Client: A methionine sits midway along a strand of my target, an archaeal MoaD/ThiS family protein, in a site that also takes in nearby helices and loops. I have an antibody Fv to go with it.

Target: MLVKVRAFAQFREILGKEMDMNIPEGSTVLSLLRSIGASSPAFREQAFAGSGGPNDYILLMINRKRIDPLNDLSILLNEGDELAIFPPVAGG

Starting Fv: VH: EVQLVESGGGLVQPGGSLRLSCAASGFTNTDLAVHWVRQAPGKGLEWVARIDPKYQIMRYADSVKGRFTISADTSKNTAYLQMNSLRAEDTAVYYCARNFEVDGEEVDAMGYWGQGTLVTVSS VL: DIQMTQSPSSLSASVGDRVTITCRASQDLYLSGRNYLAWYQQKPGKAPKLLIYWASSLHSGVPSRFSGSGSGTDFTLTISSLQPEDFATYYCQQNKTIPPTFGQGTKVEIK

Backbone model:
Amino acid sequence: MLVKVRAFAQFREILGKEMDMNIPEGSTVLSLLRSIGASSPAFREQAFAGSGGPNDYILLMINRKRIDPLNDLSILLNEGDELAIFPPVAGG
Amino acid sequence: EVQLVESGGGLVQPGGSLRLSCAASGFTNTDLAVHWVRQAPGKGLEWVARIDPKYQIMRYADSVKGRFTISADTSKNTAYLQMNSLRAEDTAVYYCARNFEVDGEEVDAMGYWGQGTLVTVSS
Amino acid sequence: DIQMTQSPSSLSASVGDRVTITCRASQDLYLSGRNYLAWYQQKPGKAPKLLIYWASSLHSGVPSRFSGSGSGTDFTLTISSLQPEDFATYYCQQNKTIPPTFGQGTKVEIK
């Protein structure tokens, strides 16, 4: 199934503004993020915790709806979904 | 003996379609990224698209987004560029290029190039 | 997008001359210990050929008279003693960010 991934702020320098991914049916947000991290060590270094999951303060959206990186990583992706990845918002 | 061979170029009218192929042989690592790079007559090099075959990640130049689709069939060690809605400014030699390895690490530079295939978009 | 500007656009030199070509990036190409800058040689009617990767590493099979230097935004390709087979157009390319972008090229001609 085809999904679109958009990166913002400093993640744009690492991943580019936009990429398309052809992923297996039944893929989750977590499995998608892990594939991106495997393809980009710089993204993995900045976006993942030592436990192997994404940092809990990274902002994630599916189809413009914010999701919780602690609780929503098992959400299944569908054909045509768009995932947006933002770095942490600086305190302020 | 590593080779990349492009095919599928030709003369096409504006609005038409072509499908380019890039057949790879002699590669021990079939997961290396594949690029399409084009060169208009008398002009410099312009990157068009990239696919990372292992992760099936595709990226496109803004000038071709929505019109061109890159794909790869790893079982055939072949990449493709489907070009739709062709315009006169798409006239170029299209090269297939591939990343290479140093000590088991993929290097993001185009170490292998095919011979090129000419696409002419003309009335 | 990262803009790549080469200088000069063309040059004429004699066999045996030392030739330098410069490349300037609009943004820093350094990431995680490396400069993501490559140099290519292209002869008329032929595909480009990789010369240098990571700004200064010589690709396999490339003669040692070719060398790359620089970091950050300013890079140089040097041919220490120009040979007759070195007539070509030379391109720099950044591959730190998508889209990877090329310089406009430098044509090297013999006097």
């Amino acid at each position: 199934m085809l999904v679109k991934v958009r990166a913002f702020a400093q993640f744009r320098e690492i991943l580019g503004k936009e990429m398309d991914m052809n992923i297996p049916e039944g893929s989750t947000v977590l499995s998608l993020l892990r594939s991106i991290g495997a393809s980009s060590p710089a993204f993995r270094e900045q976006a993942f915790a030592g436990s192997g999951g994404p940092n809990d303060y990274i902002l994630l959206m599916i189809n413009r709806k914010r999701i919780d990186p602690l609780n929503d990583l098992s959400i299944l992706l569908n054909e045509g979904d768009e995932l947006a990845i933002f770095p942490p918002v600086a305190g302020g | 003996e590593v080779q990349l061979v492009e095919s599928g170029g030709g003369l096409v009218q504006p609005g038409g379609s072509l499908r380019l192929s890039c057949a790879a042989s002699g590669f021990t690592n079939t997961d290396l990224a594949v690029h399409w790079v084009r060169q208009a007559p008398g002009k410099g090099l312009e990157w068009v698209a990239r696919i990372d075959p292992k992760y099936q990640i595709m990226r496109y130049a803004d000038s071709v987004k929505g019109r061109f689709t890159i794909s790869a069939d790893t079982s055939k060690n072949t990449a493709y560029l489907q070009m739709n809605s062709l315009r006169a400014e798409d006239t170029a030699v299209y090269y297939c290029a591939r990343n290479f390895e140093v000590d088991g690490e993929e290097v993001d530079a185009m170490g292998y190039w095919g011979q090129g295939t000419l696409v002419t978009v003309s009335s | 997008d990262i803009q790549m500007t080469q200088s000069p656009s063309s040059l004429s030199a004699s066999v045996g001359d030392r030739v330098t070509i410069t490349c300037r990036a609009s943004q820093d190409l350094y990431l995680s210990g490396r400069n993501y800058l490559a140099w290519y040689q292209q002869k008329p009617g032929k595909a480009p050929k990789l010369l240098i990767y990571w700004a200064s590493s010589l690709h396999s099979g490339v003669p040692s008279r070719f060398s790359g230097s620089g970091s950050g935004t300013d890079f140089t390709l040097t041919i220490s003693s120009l040979q007759p087979e070195d007539f070509a157009t030379y391109y720099c390319q950044q591959n730190k960010t998508i889209p990877p972008t090329f310089g406009q090229g430098t044509k090297v001609e013999i006097k």

Consultant: That is Met19. Numbering runs sequentially along each chain; antibody residues are marked heavy or light, and the rest are the target's. All structures and binding effects here come from evaluating modelled interfaces, not from measurement.

Client: What about heavy I57P/light I98L as a first step? Heavy Ile57, in CDR-H2, rests on Met19 and Met21; light Ile98, in CDR-L3, grazes Leu15 and Gly16.

Consultant: A large predicted loss, with no reliable pose. Proline may distort the loop beside the strand, though either substitution could be responsible.

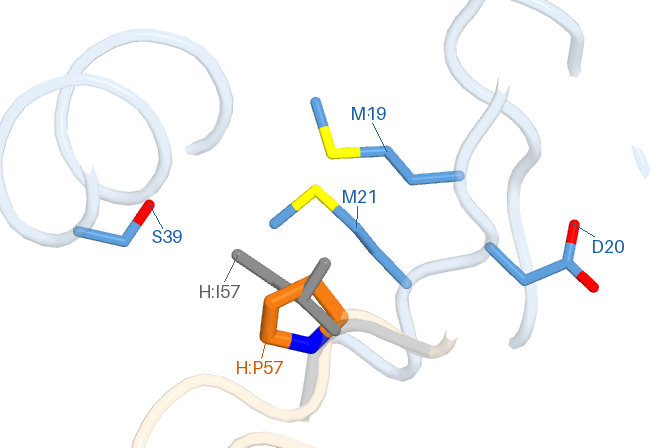
Heavy I57P overlaid on the earlier pose near Met19 and Met21, with the old side chain gray, the new orange and target residues blue. Each close-up shows one of several predicted models, with close polar atoms joined by dashes; the text follows the consensus of the predictions, so the two can differ.

Client: And light S32T/Y36R, in CDR-L1? Light Ser32 brushes Glu45, and light Tyr36 has no lasting contact.

Consultant: That is computed to be favorable and becomes the working design. Light Thr32 lies against Ala42, perhaps helped by its added methyl. Light Arg36 makes no steady contact, so its share is unclear.

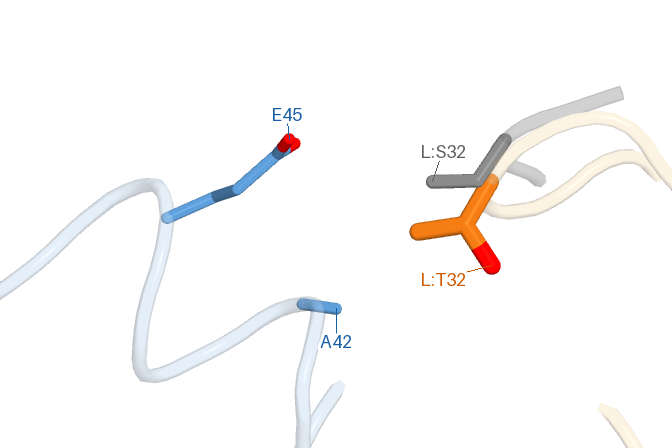
Light S32T with Ala42 and Glu45.

Client: Heavy I57M/light T97N? Heavy Ile57 touches Met19 and Met21, while light Thr97 leans on Glu13.

Consultant: The pair gives a predicted loss. Light Asn97 stays on Glu13, and heavy Met57 keeps both methionines while reaching Ile36 and Ser39. The contacts don't explain the decline.

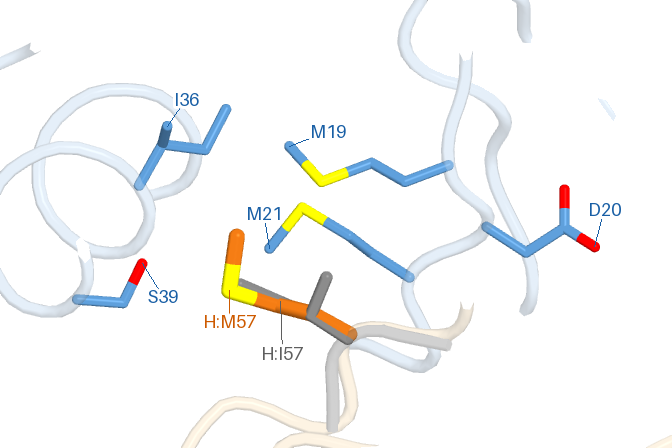
Heavy I57M with Met19, Met21, Ile36 and Ser39.

Client: Suppose we take heavy Y55S/R59L, both in CDR-H2. Heavy Tyr55 covers Ser35, Ala38 and Ser39; heavy Arg59 hydrogen-bonds to the Leu15 backbone and lies against Met19.

Consultant: It is computed to be strongly unfavorable, and no dependable pose emerges. Serine lacks the ring's broad surface and leucine cannot make that side-chain bond; either could matter.

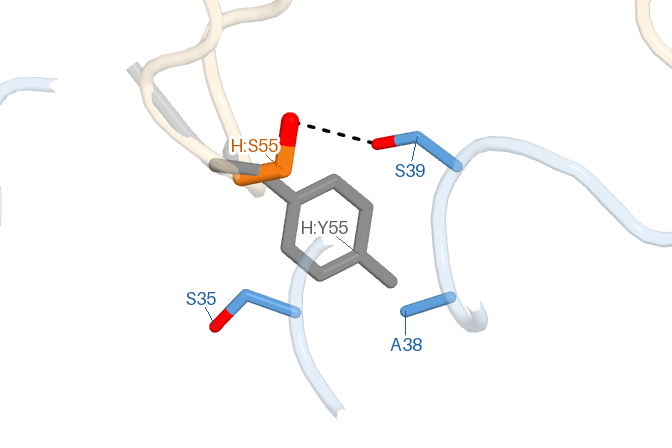
Heavy Y55S with Ser35, Ala38 and Ser39.

Client: How about heavy Y55R/I57L, replacing the ring on that helix and the isoleucine on the methionines?

Consultant: The predicted loss is large, and the pose is uncertain. Flexible, charged arginine may suit the helix poorly, and leucine branches differently from isoleucine, but their effects can't be separated.

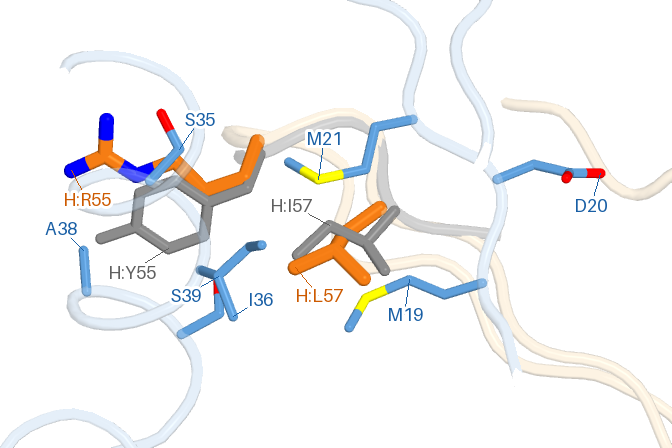
Heavy Y55R/I57L with Met19, Met21, Ser35, Ala38 and Ser39.

Client: Heavy M58S alone? That CDR-H2 methionine packs against Asp20, and their backbones share a hydrogen bond.

Consultant: Even alone, it brings a large predicted loss. Heavy Ser58 retains the backbone bond but not the packing, suggesting that the longer side chain contributes beyond holding the backbones together.

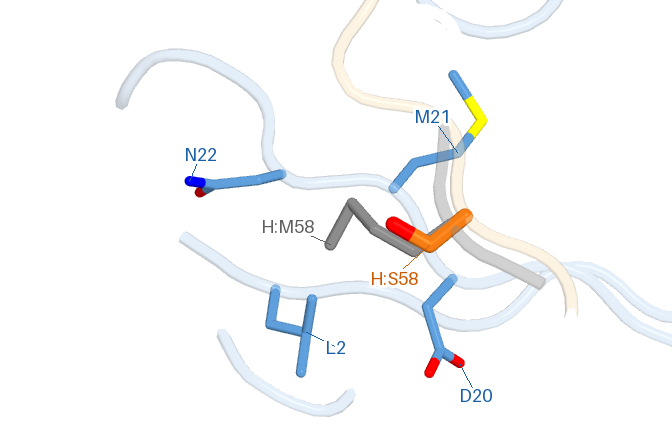
Heavy M58S with Leu2, Asp20 and Asn22.

Client: Then heavy M58K/light K96R? Heavy Met58 sits on Asp20, and light Lys96, in CDR-L3, forms a salt bridge with Glu13.

Consultant: This step is computed to be very unfavorable, leaving no trustworthy pose. Positive charges near acidic residues look sensible, but charge matching may not replace methionine's fit.

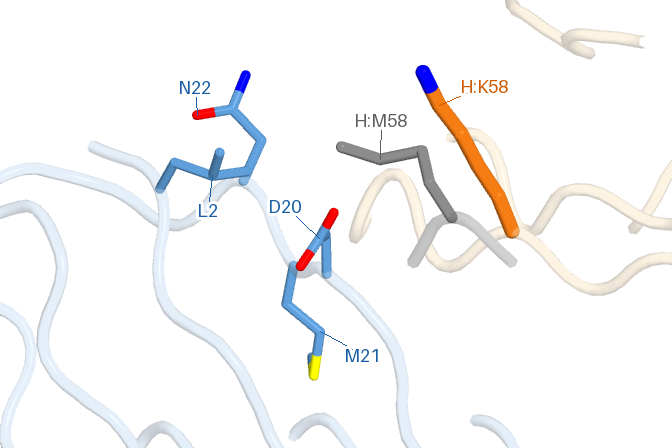
Heavy M58K with Leu2, Asp20 and Asn22.

Client: What happens with light I98F/P99V, in CDR-L3? Light Ile98 now touches Gly16; light Pro99 has no consistent contact.

Consultant: A predicted gain, and both substitutions join the working design. Light Phe98 settles against Leu15 and Ser40, light Val99 skims Gly16, and light Leu31 picks up Ile14. The ring may fill space better, or removing proline may let the loop adjust.

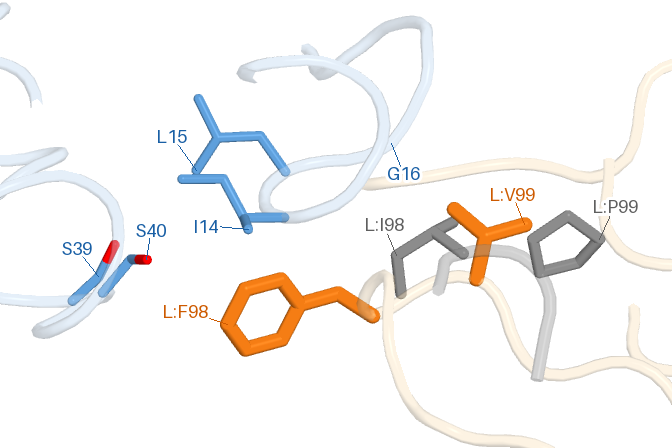
Light I98F/P99V with Ile14, Leu15, Gly16 and Ser40.

Client: Heavy Y55N/light K96N? Here heavy Tyr55 rests on Ala38 and Ser39, and light Lys96 only brushes Glu13 and Ile14.

Consultant: Together they are computed to be strongly unfavorable. Heavy Asn55 merely grazes the helix, Met21 and Asn22; light Asn96 hardly reaches Glu13; and light Leu31 leaves Ile14. Thinner packing is a plausible cause.

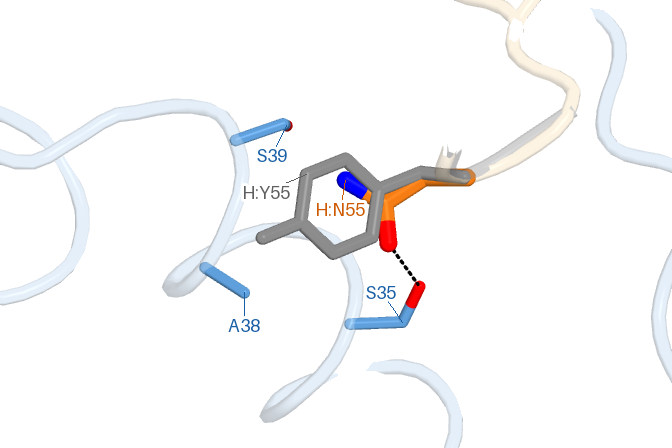
Heavy Y55N with Ser35, Ala38 and Ser39.

Client: Take heavy I57R/light K96Y, changing the isoleucine on Met19 and Met21 and that same lysine near Glu13 and Ile14.

Consultant: Expect a large predicted loss, without a credible pose. A charge against the methionines could be costly, although the tyrosine may contribute.

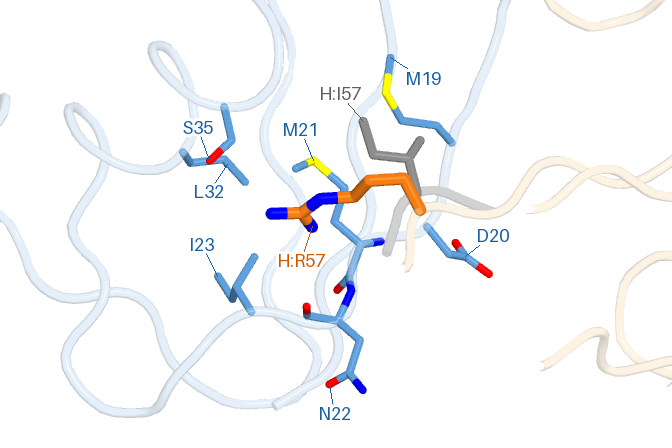
Heavy I57R overlaid on the earlier pose near Met19 and Met21.

Client: And heavy I57N/light T97I? Heavy Ile57 contacts the methionines; light Thr97 touches Glu13 and has a backbone hydrogen bond with Gly16.

Consultant: The computed effect is heavily unfavorable, with no convincing pose. Polar asparagine probably suits the methionines poorly, but the light substitution isn't tested separately.

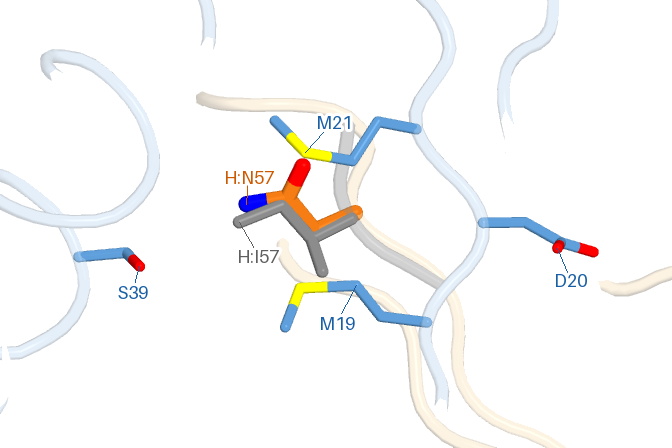
Heavy I57N overlaid on the earlier pose near Met19 and Met21.

Client: What of heavy M58H/light F98L? Heavy Met58 packs and backbone-bonds with Asp20, while light Phe98 meets Leu15 and Ser40.

Consultant: That step yields a large predicted loss and an unresolved pose. Histidine is stiffer than methionine and leucine is smaller than phenylalanine, so either fit might suffer.

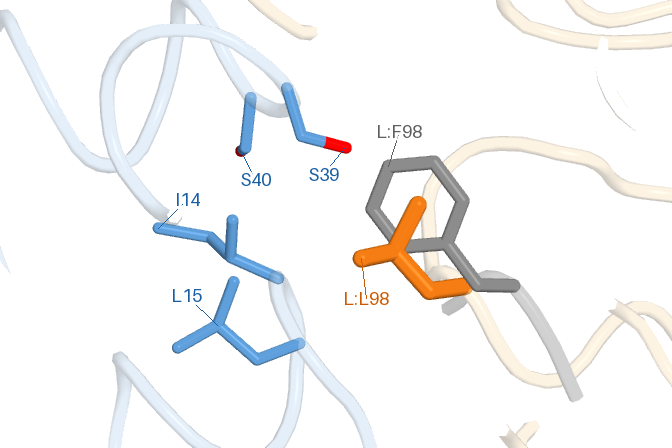
Light F98L with Leu15 and Ser40.

Client: Light T97N by itself? The threonine lies on Glu13, its backbone bonded to Gly16.

Consultant: It is computed to be favorable, so the working design takes it. Light Asn97 keeps the backbone bond and packs against Ile14 and Gly16 instead, apparently a better fit. Its earlier loss may reflect the accompanying heavy I57M, or the different neighbors in CDR-L3 then.

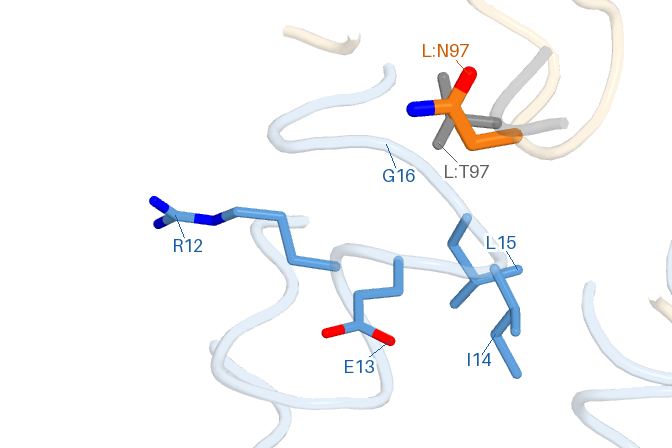
Light T97N with Glu13, Ile14 and Gly16.

Client: Heavy I57V/light N97Q? These replace the isoleucine on Met19 and Met21, and the asparagine that touches Ile14 and bonds to Gly16.

Consultant: A predicted loss results. Heavy Val57 still touches both methionines. Light Gln97 contacts Glu13 and Gly16 but lacks the backbone bond, and light Leu31 loses its contact with Ala42. Light Lys96 regains packing and a salt bridge with Glu13, seemingly too little compensation.

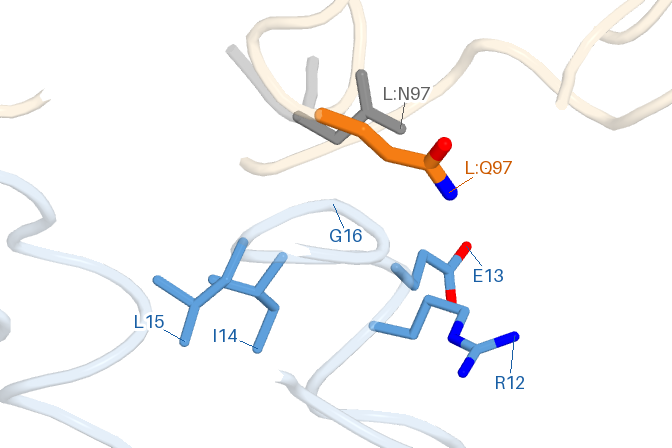
Light N97Q with Glu13, Ile14 and Gly16.

Client: And heavy Y55N/light F98N? Heavy Tyr55 spans Ser35, Ala38 and Ser39; light Phe98 rests on Leu15 and Ser40.

Consultant: This one is computed to be unfavorable. Heavy Asn55 only skims the helix and strand, and light Asn98 just brushes Ser39. Light Thr32 loses Ala42, and light Asn97 its Gly16 bond. Small amides probably cannot replace the rings' packing.

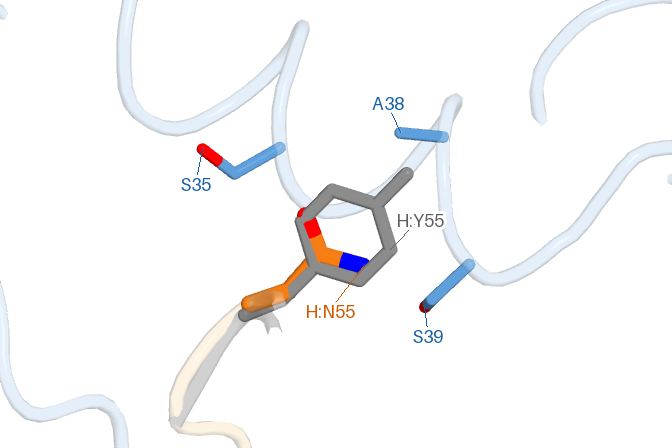
Heavy Y55N with Ser35, Ala38 and Ser39.

Client: Which design comes out best?

Consultant: The one carrying light S32T/Y36R/T97N/I98F/P99V, with the heavy chain unchanged. It shows a large predicted gain over the start and a confidently modelled interface.

Final Fv: VH: EVQLVESGGGLVQPGGSLRLSCAASGFTNTDLAVHWVRQAPGKGLEWVARIDPKYQIMRYADSVKGRFTISADTSKNTAYLQMNSLRAEDTAVYYCARNFEVDGEEVDAMGYWGQGTLVTVSS VL: DIQMTQSPSSLSASVGDRVTITCRASQDLYLTGRNRLAWYQQKPGKAPKLLIYWASSLHSGVPSRFSGSGSGTDFTLTISSLQPEDFATYYCQQNKNFVPTFGQGTKVEIK

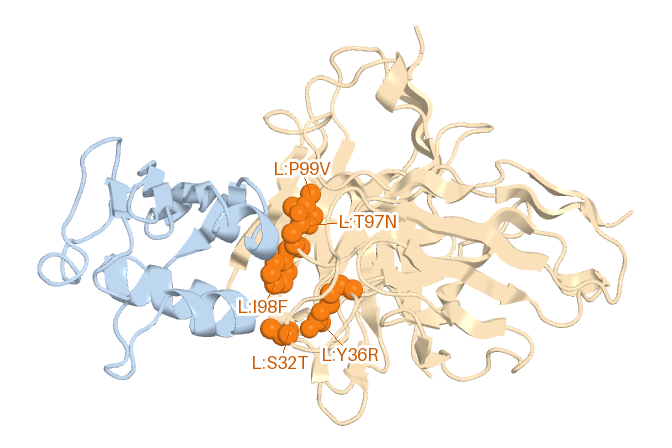
The final complex, target pale blue and binder pale orange, with side chains that differ from the start as orange spheres.

Client: So what does this target want?

Consultant: The predictions favor an intact CDR-H2: an aromatic heavy Tyr55 on the helix, a branched, nonpolar heavy Ile57 on Met19 and Met21, and a long, uncharged heavy Met58 on Asp20. Heavy Gln56 and Met58 bond to the strand's backbone, and heavy Arg59 to that of Leu15. Heavy framework residues Asp62 and Lys65 add salt bridges to Lys17 and Glu18.

In the light chain, they favor a compact amide at 97 beside Ile14 and Gly16, and an aromatic ring at 98 against Leu15 and Ser40, with light Leu31 and Thr32 on Ala42. They argue against shortening heavy Met58 to serine and, less certainly because those substitutions come in pairs, against replacing either ring or putting proline, polar or charged residues at heavy 57.